Mutating a minibinder against a Clostridium PTS sugar transporter subunit IIA

Target sequence: MNNNIGFLLLGHGSFASGVKSALDILKIENENLELVDFHYSNSINELDKKIDNALLRVSEYNYVIILCDLFGGTPFNRIMMSIIDNQERYNVLCGINLPIVIEALIKYKDFSTASELVNHLKGIFNNTLVDGIQ

Starting binder: SVEEDVREMEKKLPAVKQFIKEIRALGEGLLADVVQNFLDNQKDAAEEFEAAVARGDEDEIAYQAKEFLTMFKVVYALAKQFGYDDLLDRLLS

Predicted starting complex, target first:
Amino acid sequence: MNNNIGFLLLGHGSFASGVKSALDILKIENENLELVDFHYSNSINELDKKIDNALLRVSEYNYVIILCDLFGGTPFNRIMMSIIDNQERYNVLCGINLPIVIEALIKYKDFSTASELVNHLKGIFNNTLVDGIQ
Amino acid sequence: SVEEDVREMEKKLPAVKQFIKEIRALGEGLLADVVQNFLDNQKDAAEEFEAAVARGDEDEIAYQAKEFLTMFKVVYALAKQFGYDDLLDRLLS
């Protein structure tokens, strides 16, 4: 059966691999999630190579949702440049957190298109930051 | 052509710099910072571009010009998303 939606998570430092580590502890299935960590020791060229390889690994999905830790950060800038000439199968969502990634991975099969899933995630985002004392 | 790409880069770069100043003045500090970071990521490329021109390295000149123009496509898309494509168009004229 063809997978409909794949995910690519990019972040600074170990953000992407750290999120995956949390998903693994929580036993959230994430075989359709690819990762790019941008460490301070990485050059832009090394980041581009990581991005190119990750894009190849998600090439079989009908839609790909790109998740970035920070809007306008270097990982965001480079992925946007990489996809700008072929955007129709991609969505990019920035400023994500662990609950948003969990929701995406649990619920993606409920949505026919990546855009519908992205709208759902945006709609719940404010509920993911909870004052635990109130 | 390489010559056309370089000419476009030389036209667009000052427009992007001015765009940052103007949207910041309009209260779009976040967008201004995002576009500035695109330029900051290009600073090593600018030095590499000037060095390539000095030594006549046509392949490197072409590469850096295309890198800049690809970056500009993203900047333009963001400008349009935030409702500032008309401003950027005026700065390019």

All structures and effects described here come from computer prediction, and none has been confirmed by experiment.

1. Problem: What does L26K, in the binder's first helix, do to the starting design? Solution: The modelled interface improves, and this design becomes the baseline. Neither leucine nor lysine here holds a steady target contact. Elsewhere, binder Leu78 trades target Phe71 for Met80, and binder Met71 eases off target Met81. These shifts offer no clear explanation for the gain.

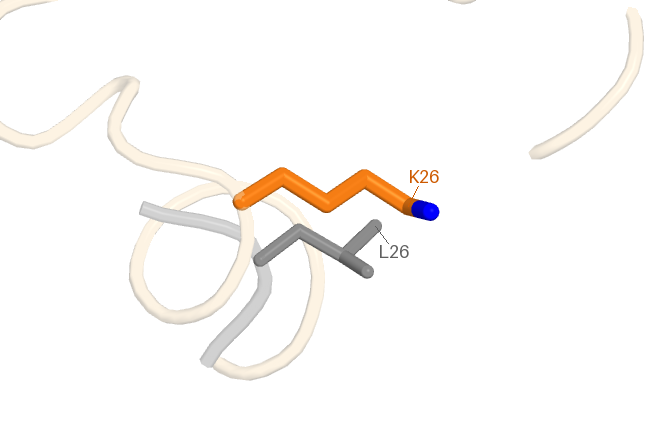
L26K, with the old binder laid onto the new pose and no target residue near enough to draw; close-ups show old side chains in gray, new ones in orange and target residues in blue. Dashes in these pictures mark polar contacts in a single prediction; the text counts only contacts that most of the models share.

2. Problem: How do E67Y and K73N, both in helix 3, fare together? Solution: The design scores far below the baseline. Binder Glu67 loses its salt bridge to target Arg78, and the tyrosine rests on Met81 instead. Binder Asn73 still meets target Ile84 but lacks the lysine's bridge to Asp85. Neutral side chains probably cannot replace this charge pairing, though neither mutation is isolated.

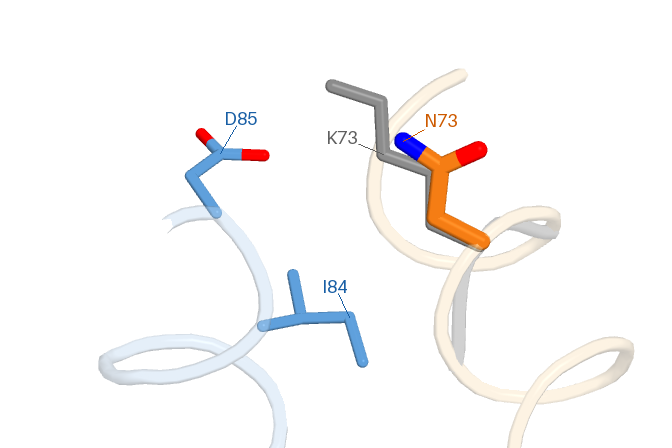
K73N beside target Ile84 and Asp85.

3. Problem: What follows from F38I in helix 2 with A77I in helix 3? Solution: The pair is predicted to bind much worse. Binder Phe38 lies against target Asn77 and Met81, whereas isoleucine only grazes Asn77. Binder Ile77 fits against target Ile84 more closely than alanine does, while binder Leu78 leaves target Met80. Losing the broad aromatic face may outweigh the added packing.

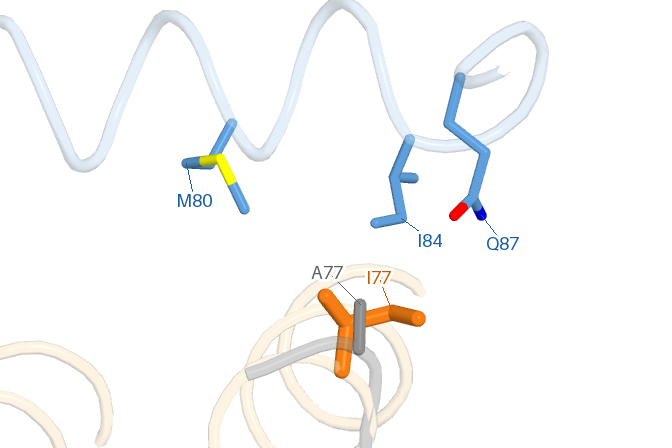
A77I with target Met80, Ile84 and Gln87.

4. Problem: What is the effect of L78A in helix 3? Solution: It is expected to reduce affinity sharply. Binder Leu78 rests on target Met80, but alanine holds no steady contact, and binder Phe38 also loses target Met81. The leucine's hydrophobic bulk probably fills space here and supports neighbouring packing.

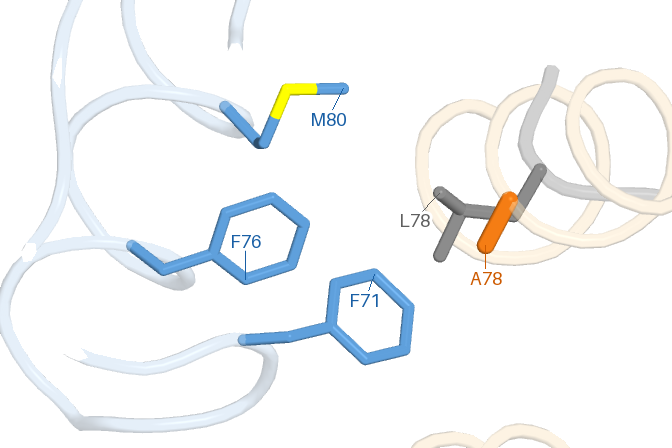
L78A near target Phe71, Phe76 and Met80.

5. Problem: How does the binder respond to M71Q and F82K in helix 3? Solution: The modelled interface deteriorates. Binder Gln71 sits closer against target Met81 than the methionine does, but Lys82 gives up the phenylalanine's contact with target Phe71. Binder Phe38 loses target Met81, and binder Leu78 moves from target Met80 to Phe76. Either polar replacement may be a poor match for these hydrophobic partners.

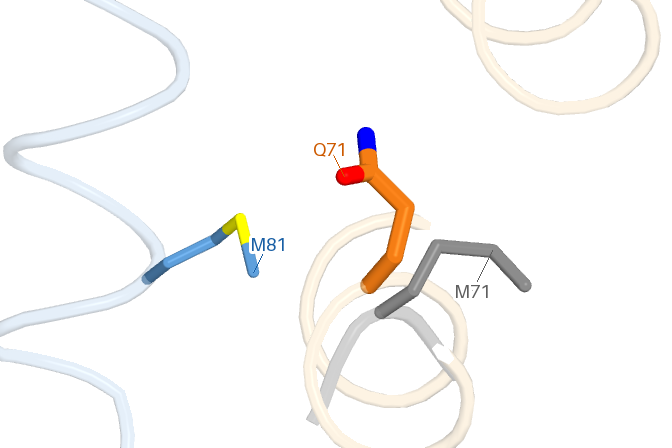
M71Q next to target Met81.

6. Problem: Does D85E, in the binder's fourth helix, make a difference? Solution: The design scores about level with the baseline, which stays in place. The mutation keeps the negative charge and adds one methylene, and neither side chain steadily contacts the target.

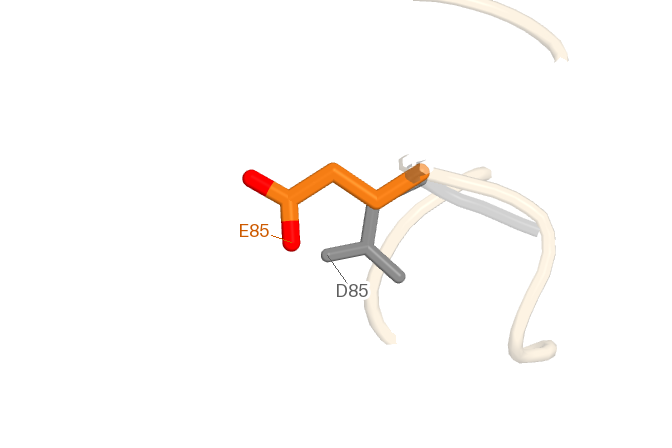
D85E, with no target residue within drawing range.

7. Problem: What happens with V34L in helix 2 and F82Y in helix 3? Solution: The result is a much poorer predicted binder. Binder Val34 nestles against target loop residues Phe71 and Gly72, but leucine keeps only Phe71, which binder Tyr82 now merely brushes. Binder Met71 gains target Met81, while binder Leu78 loses target Met80. Either larger side chain could disturb the fit around the loop.

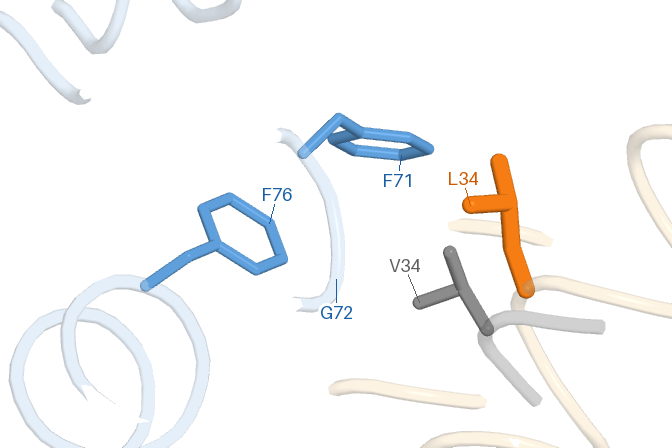
V34L with target Phe71, Gly72 and Phe76.

8. Problem: What about V34I alone? Solution: It is predicted to bind worse. Like valine, binder Ile34 contacts target Phe71 and Gly72, but binder Leu78 slips off target Met80. Packing against a glycine means approaching the backbone, so there may be little room for even one extra carbon.

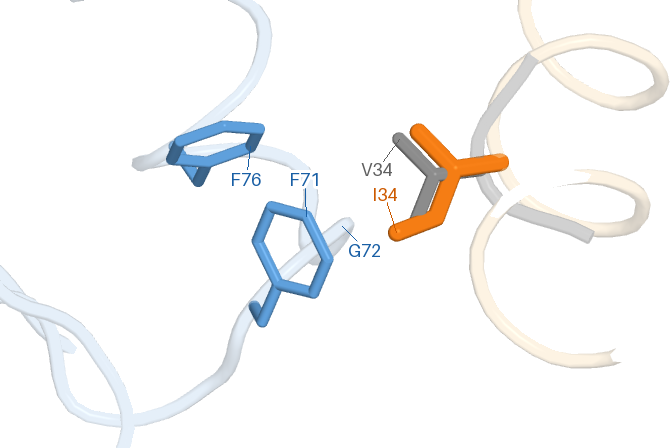
V34I beside target Phe71, Gly72 and Phe76.

9. Problem: Where do V2I in helix 1 and E60D in helix 3 leave the design? Solution: It scores above the baseline and replaces it, so both mutations join L26K. Neither position has a steady target contact before or after. Binder Met71 settles onto target Met81, while binder Leu78 loosens from target Met80. The benefit appears indirect and cannot be assigned to either mutation.

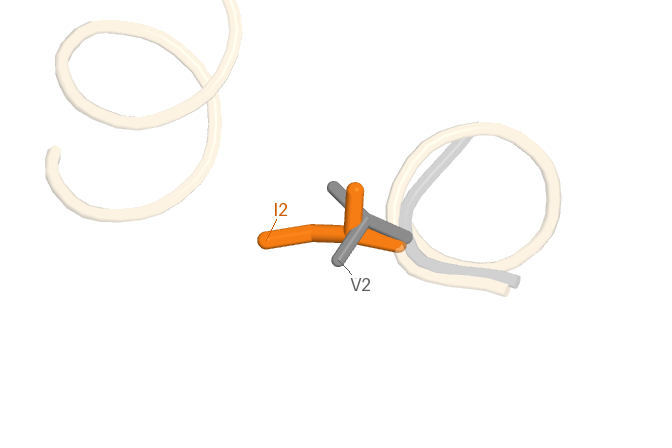
V2I, with no target residue close enough to show.

10. Problem: How does I20V in helix 1 compare with the baseline? Solution: Predicted binding is essentially unchanged, and the mutation is not kept. Neither residue steadily touches the target, and the binder seems to tolerate a slightly smaller hydrophobic side chain here.

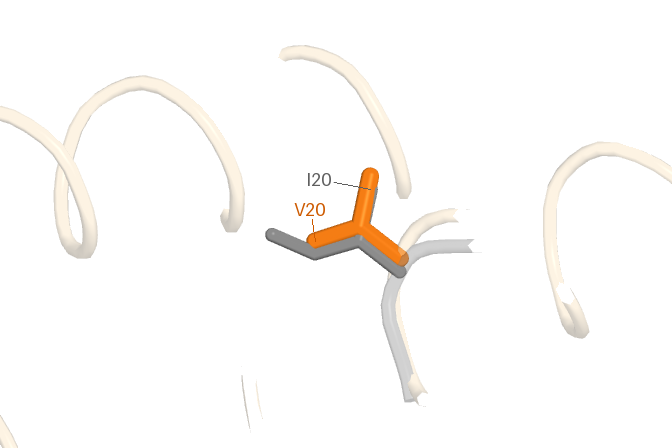
I20V, with no target residue near enough to appear.

11. Problem: What does M71F do in helix 3? Solution: It is expected to reduce affinity. Binder Met71 lies against target Met81, whereas the new ring makes only glancing contact. A flexible, nonpolar chain probably suits this spot better than a rigid aromatic one.

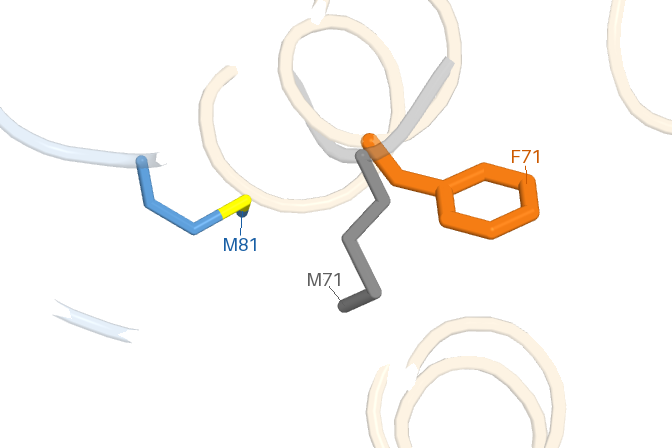
M71F facing target Met81.

12. Problem: What comes of combining F38L in helix 2 with E67K in helix 3? Solution: The modelled interface deteriorates greatly. Binder Leu38 keeps target Asn77 but loses Met81. Binder Lys67 contacts target Asp48, and the salt bridge to Arg78 is gone. Elsewhere, binder Asn37 hydrogen-bonds to target Thr74, binder Asn41 meets target Ile44, and binder Leu78 meets target Phe76. These additions apparently cannot offset the lost ring, the reversed charge, or both.

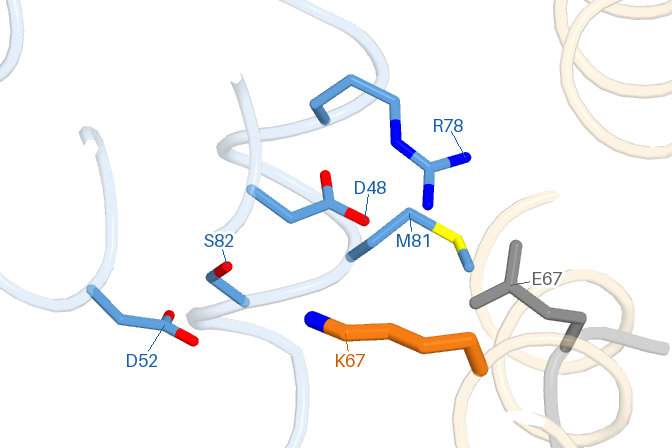
E67K among target Asp48, Asp52, Arg78, Met81 and Ser82.

13. Problem: How do Y63F and A77K, both in helix 3, perform? Solution: The design is a poorer predicted binder. Without its hydroxyl, binder residue 63 loses a hydrogen bond to target Asn45. Binder Lys77 reaches target Ile84 and Gln87, which alanine only skims, and hydrogen-bonds to Gln87. The lost bond may matter more than the new one, or the lysine may carry its own cost.

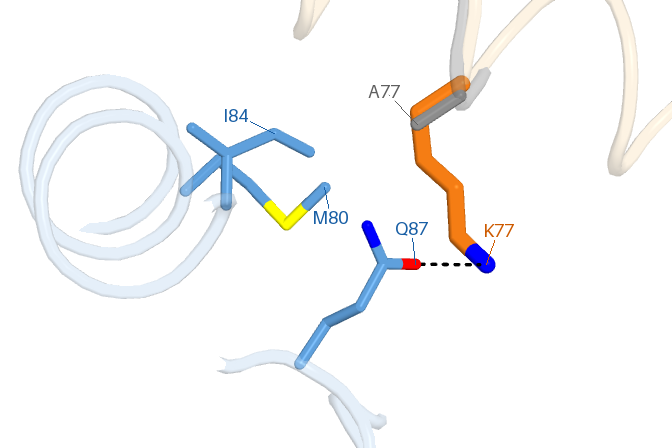
A77K near target Met80, Ile84 and Gln87.

14. Problem: What results from V34L in helix 2 paired with K73R in helix 3? Solution: The design scores far below the baseline. Binder Leu34 keeps target Phe71 and Gly72 and adds Phe76, while binder Arg73 preserves the packing on target Ile84 and the bridge to Asp85. No lost contact accounts for the drop. Crowding at position 34 would fit rounds 7 and 8, but the arginine may contribute.

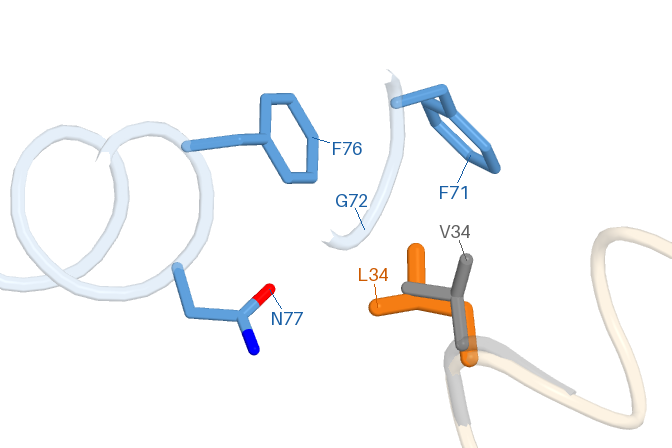
V34L with target Phe71, Gly72, Phe76 and Asn77.

15. Problem: How does the design fare with Y63D and L78K in helix 3? Solution: It is predicted to bind far worse. In the baseline, binder Tyr63 hydrogen-bonds to target Asn45, and binder Leu78 lightly touches target Phe71, Phe76 and Met80. The mutant's placement is too uncertain to read contacts from. Aspartate may be too short to reach Asn45, and lysine would bring charge to a hydrophobic patch.

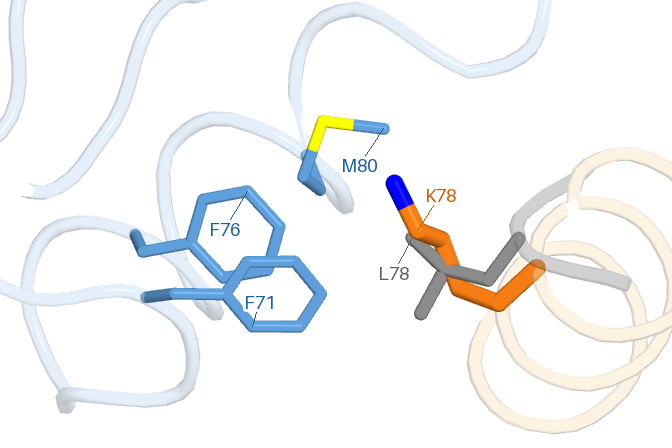
L78K near target Phe71, Phe76 and Met80.

16. Problem: What do L31W in helix 2 and E67V in helix 3 bring? Solution: They are expected to reduce affinity greatly, and the complex cannot be modelled reliably. Binder Leu31 only skims target Phe71, but tryptophan may be too bulky there. Valine cannot form binder Glu67's salt bridge with target Arg78. Either mutation could be responsible.

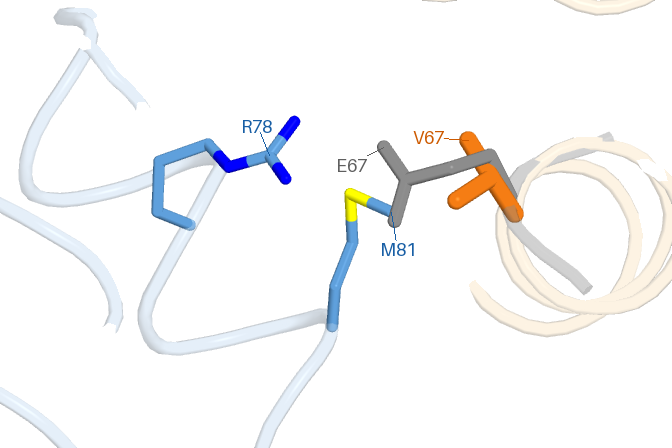
E67V beside target Arg78 and Met81.

The best design overall is the baseline from round 9, carrying V2I, L26K and E60D. It scores far above the start and has a confidently modelled interface, although none of these positions steadily contacts the target.

Final binder: SIEEDVREMEKKLPAVKQFIKEIRAKGEGLLADVVQNFLDNQKDAAEEFEAAVARGDEDDIAYQAKEFLTMFKVVYALAKQFGYDDLLDRLLS

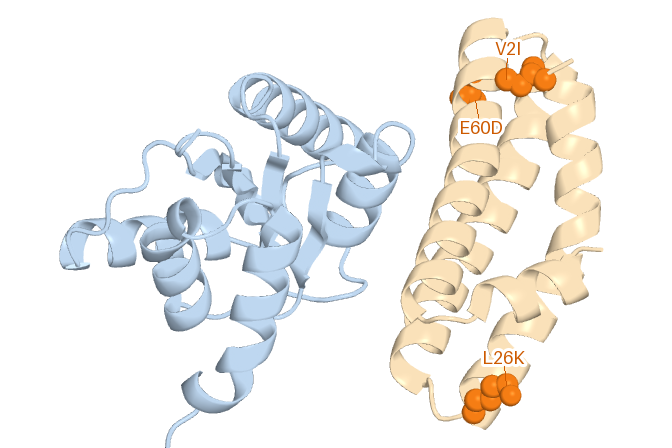
The whole final complex, with the target pale blue, the binder pale orange and the side chains that differ from the start as orange spheres.

For this target, the predictions favor a close-fitting hydrophobic centre on binder helices 2 and 3. Binder Leu30, Val34 and Phe82 cover target Phe71, with the compact valine also meeting Gly72. Binder Phe38, Thr70, Met71 and Val74 gather around target Met81, and Val74 extends to Met80 and Ile84. Single mutations support keeping valine at 34, flexible methionine at 71 and leucine's bulk at 78, even though Leu78's final contacts are light. Paired mutations suggest keeping phenylalanine at 38 and 82.

Around that centre, the predictions favor matched polar partners: binder Glu67 for target Arg78, binder Lys73 for target Asp85, and binder Tyr63 for target Asn45. This evidence also comes from paired mutations, so each residue's share is uncertain. The changes to avoid are enlarging binder position 34, shrinking 38 or 78, placing a ring at 71, adding charge to the hydrophobic centre, and giving up the salt bridges in exchange for new contacts.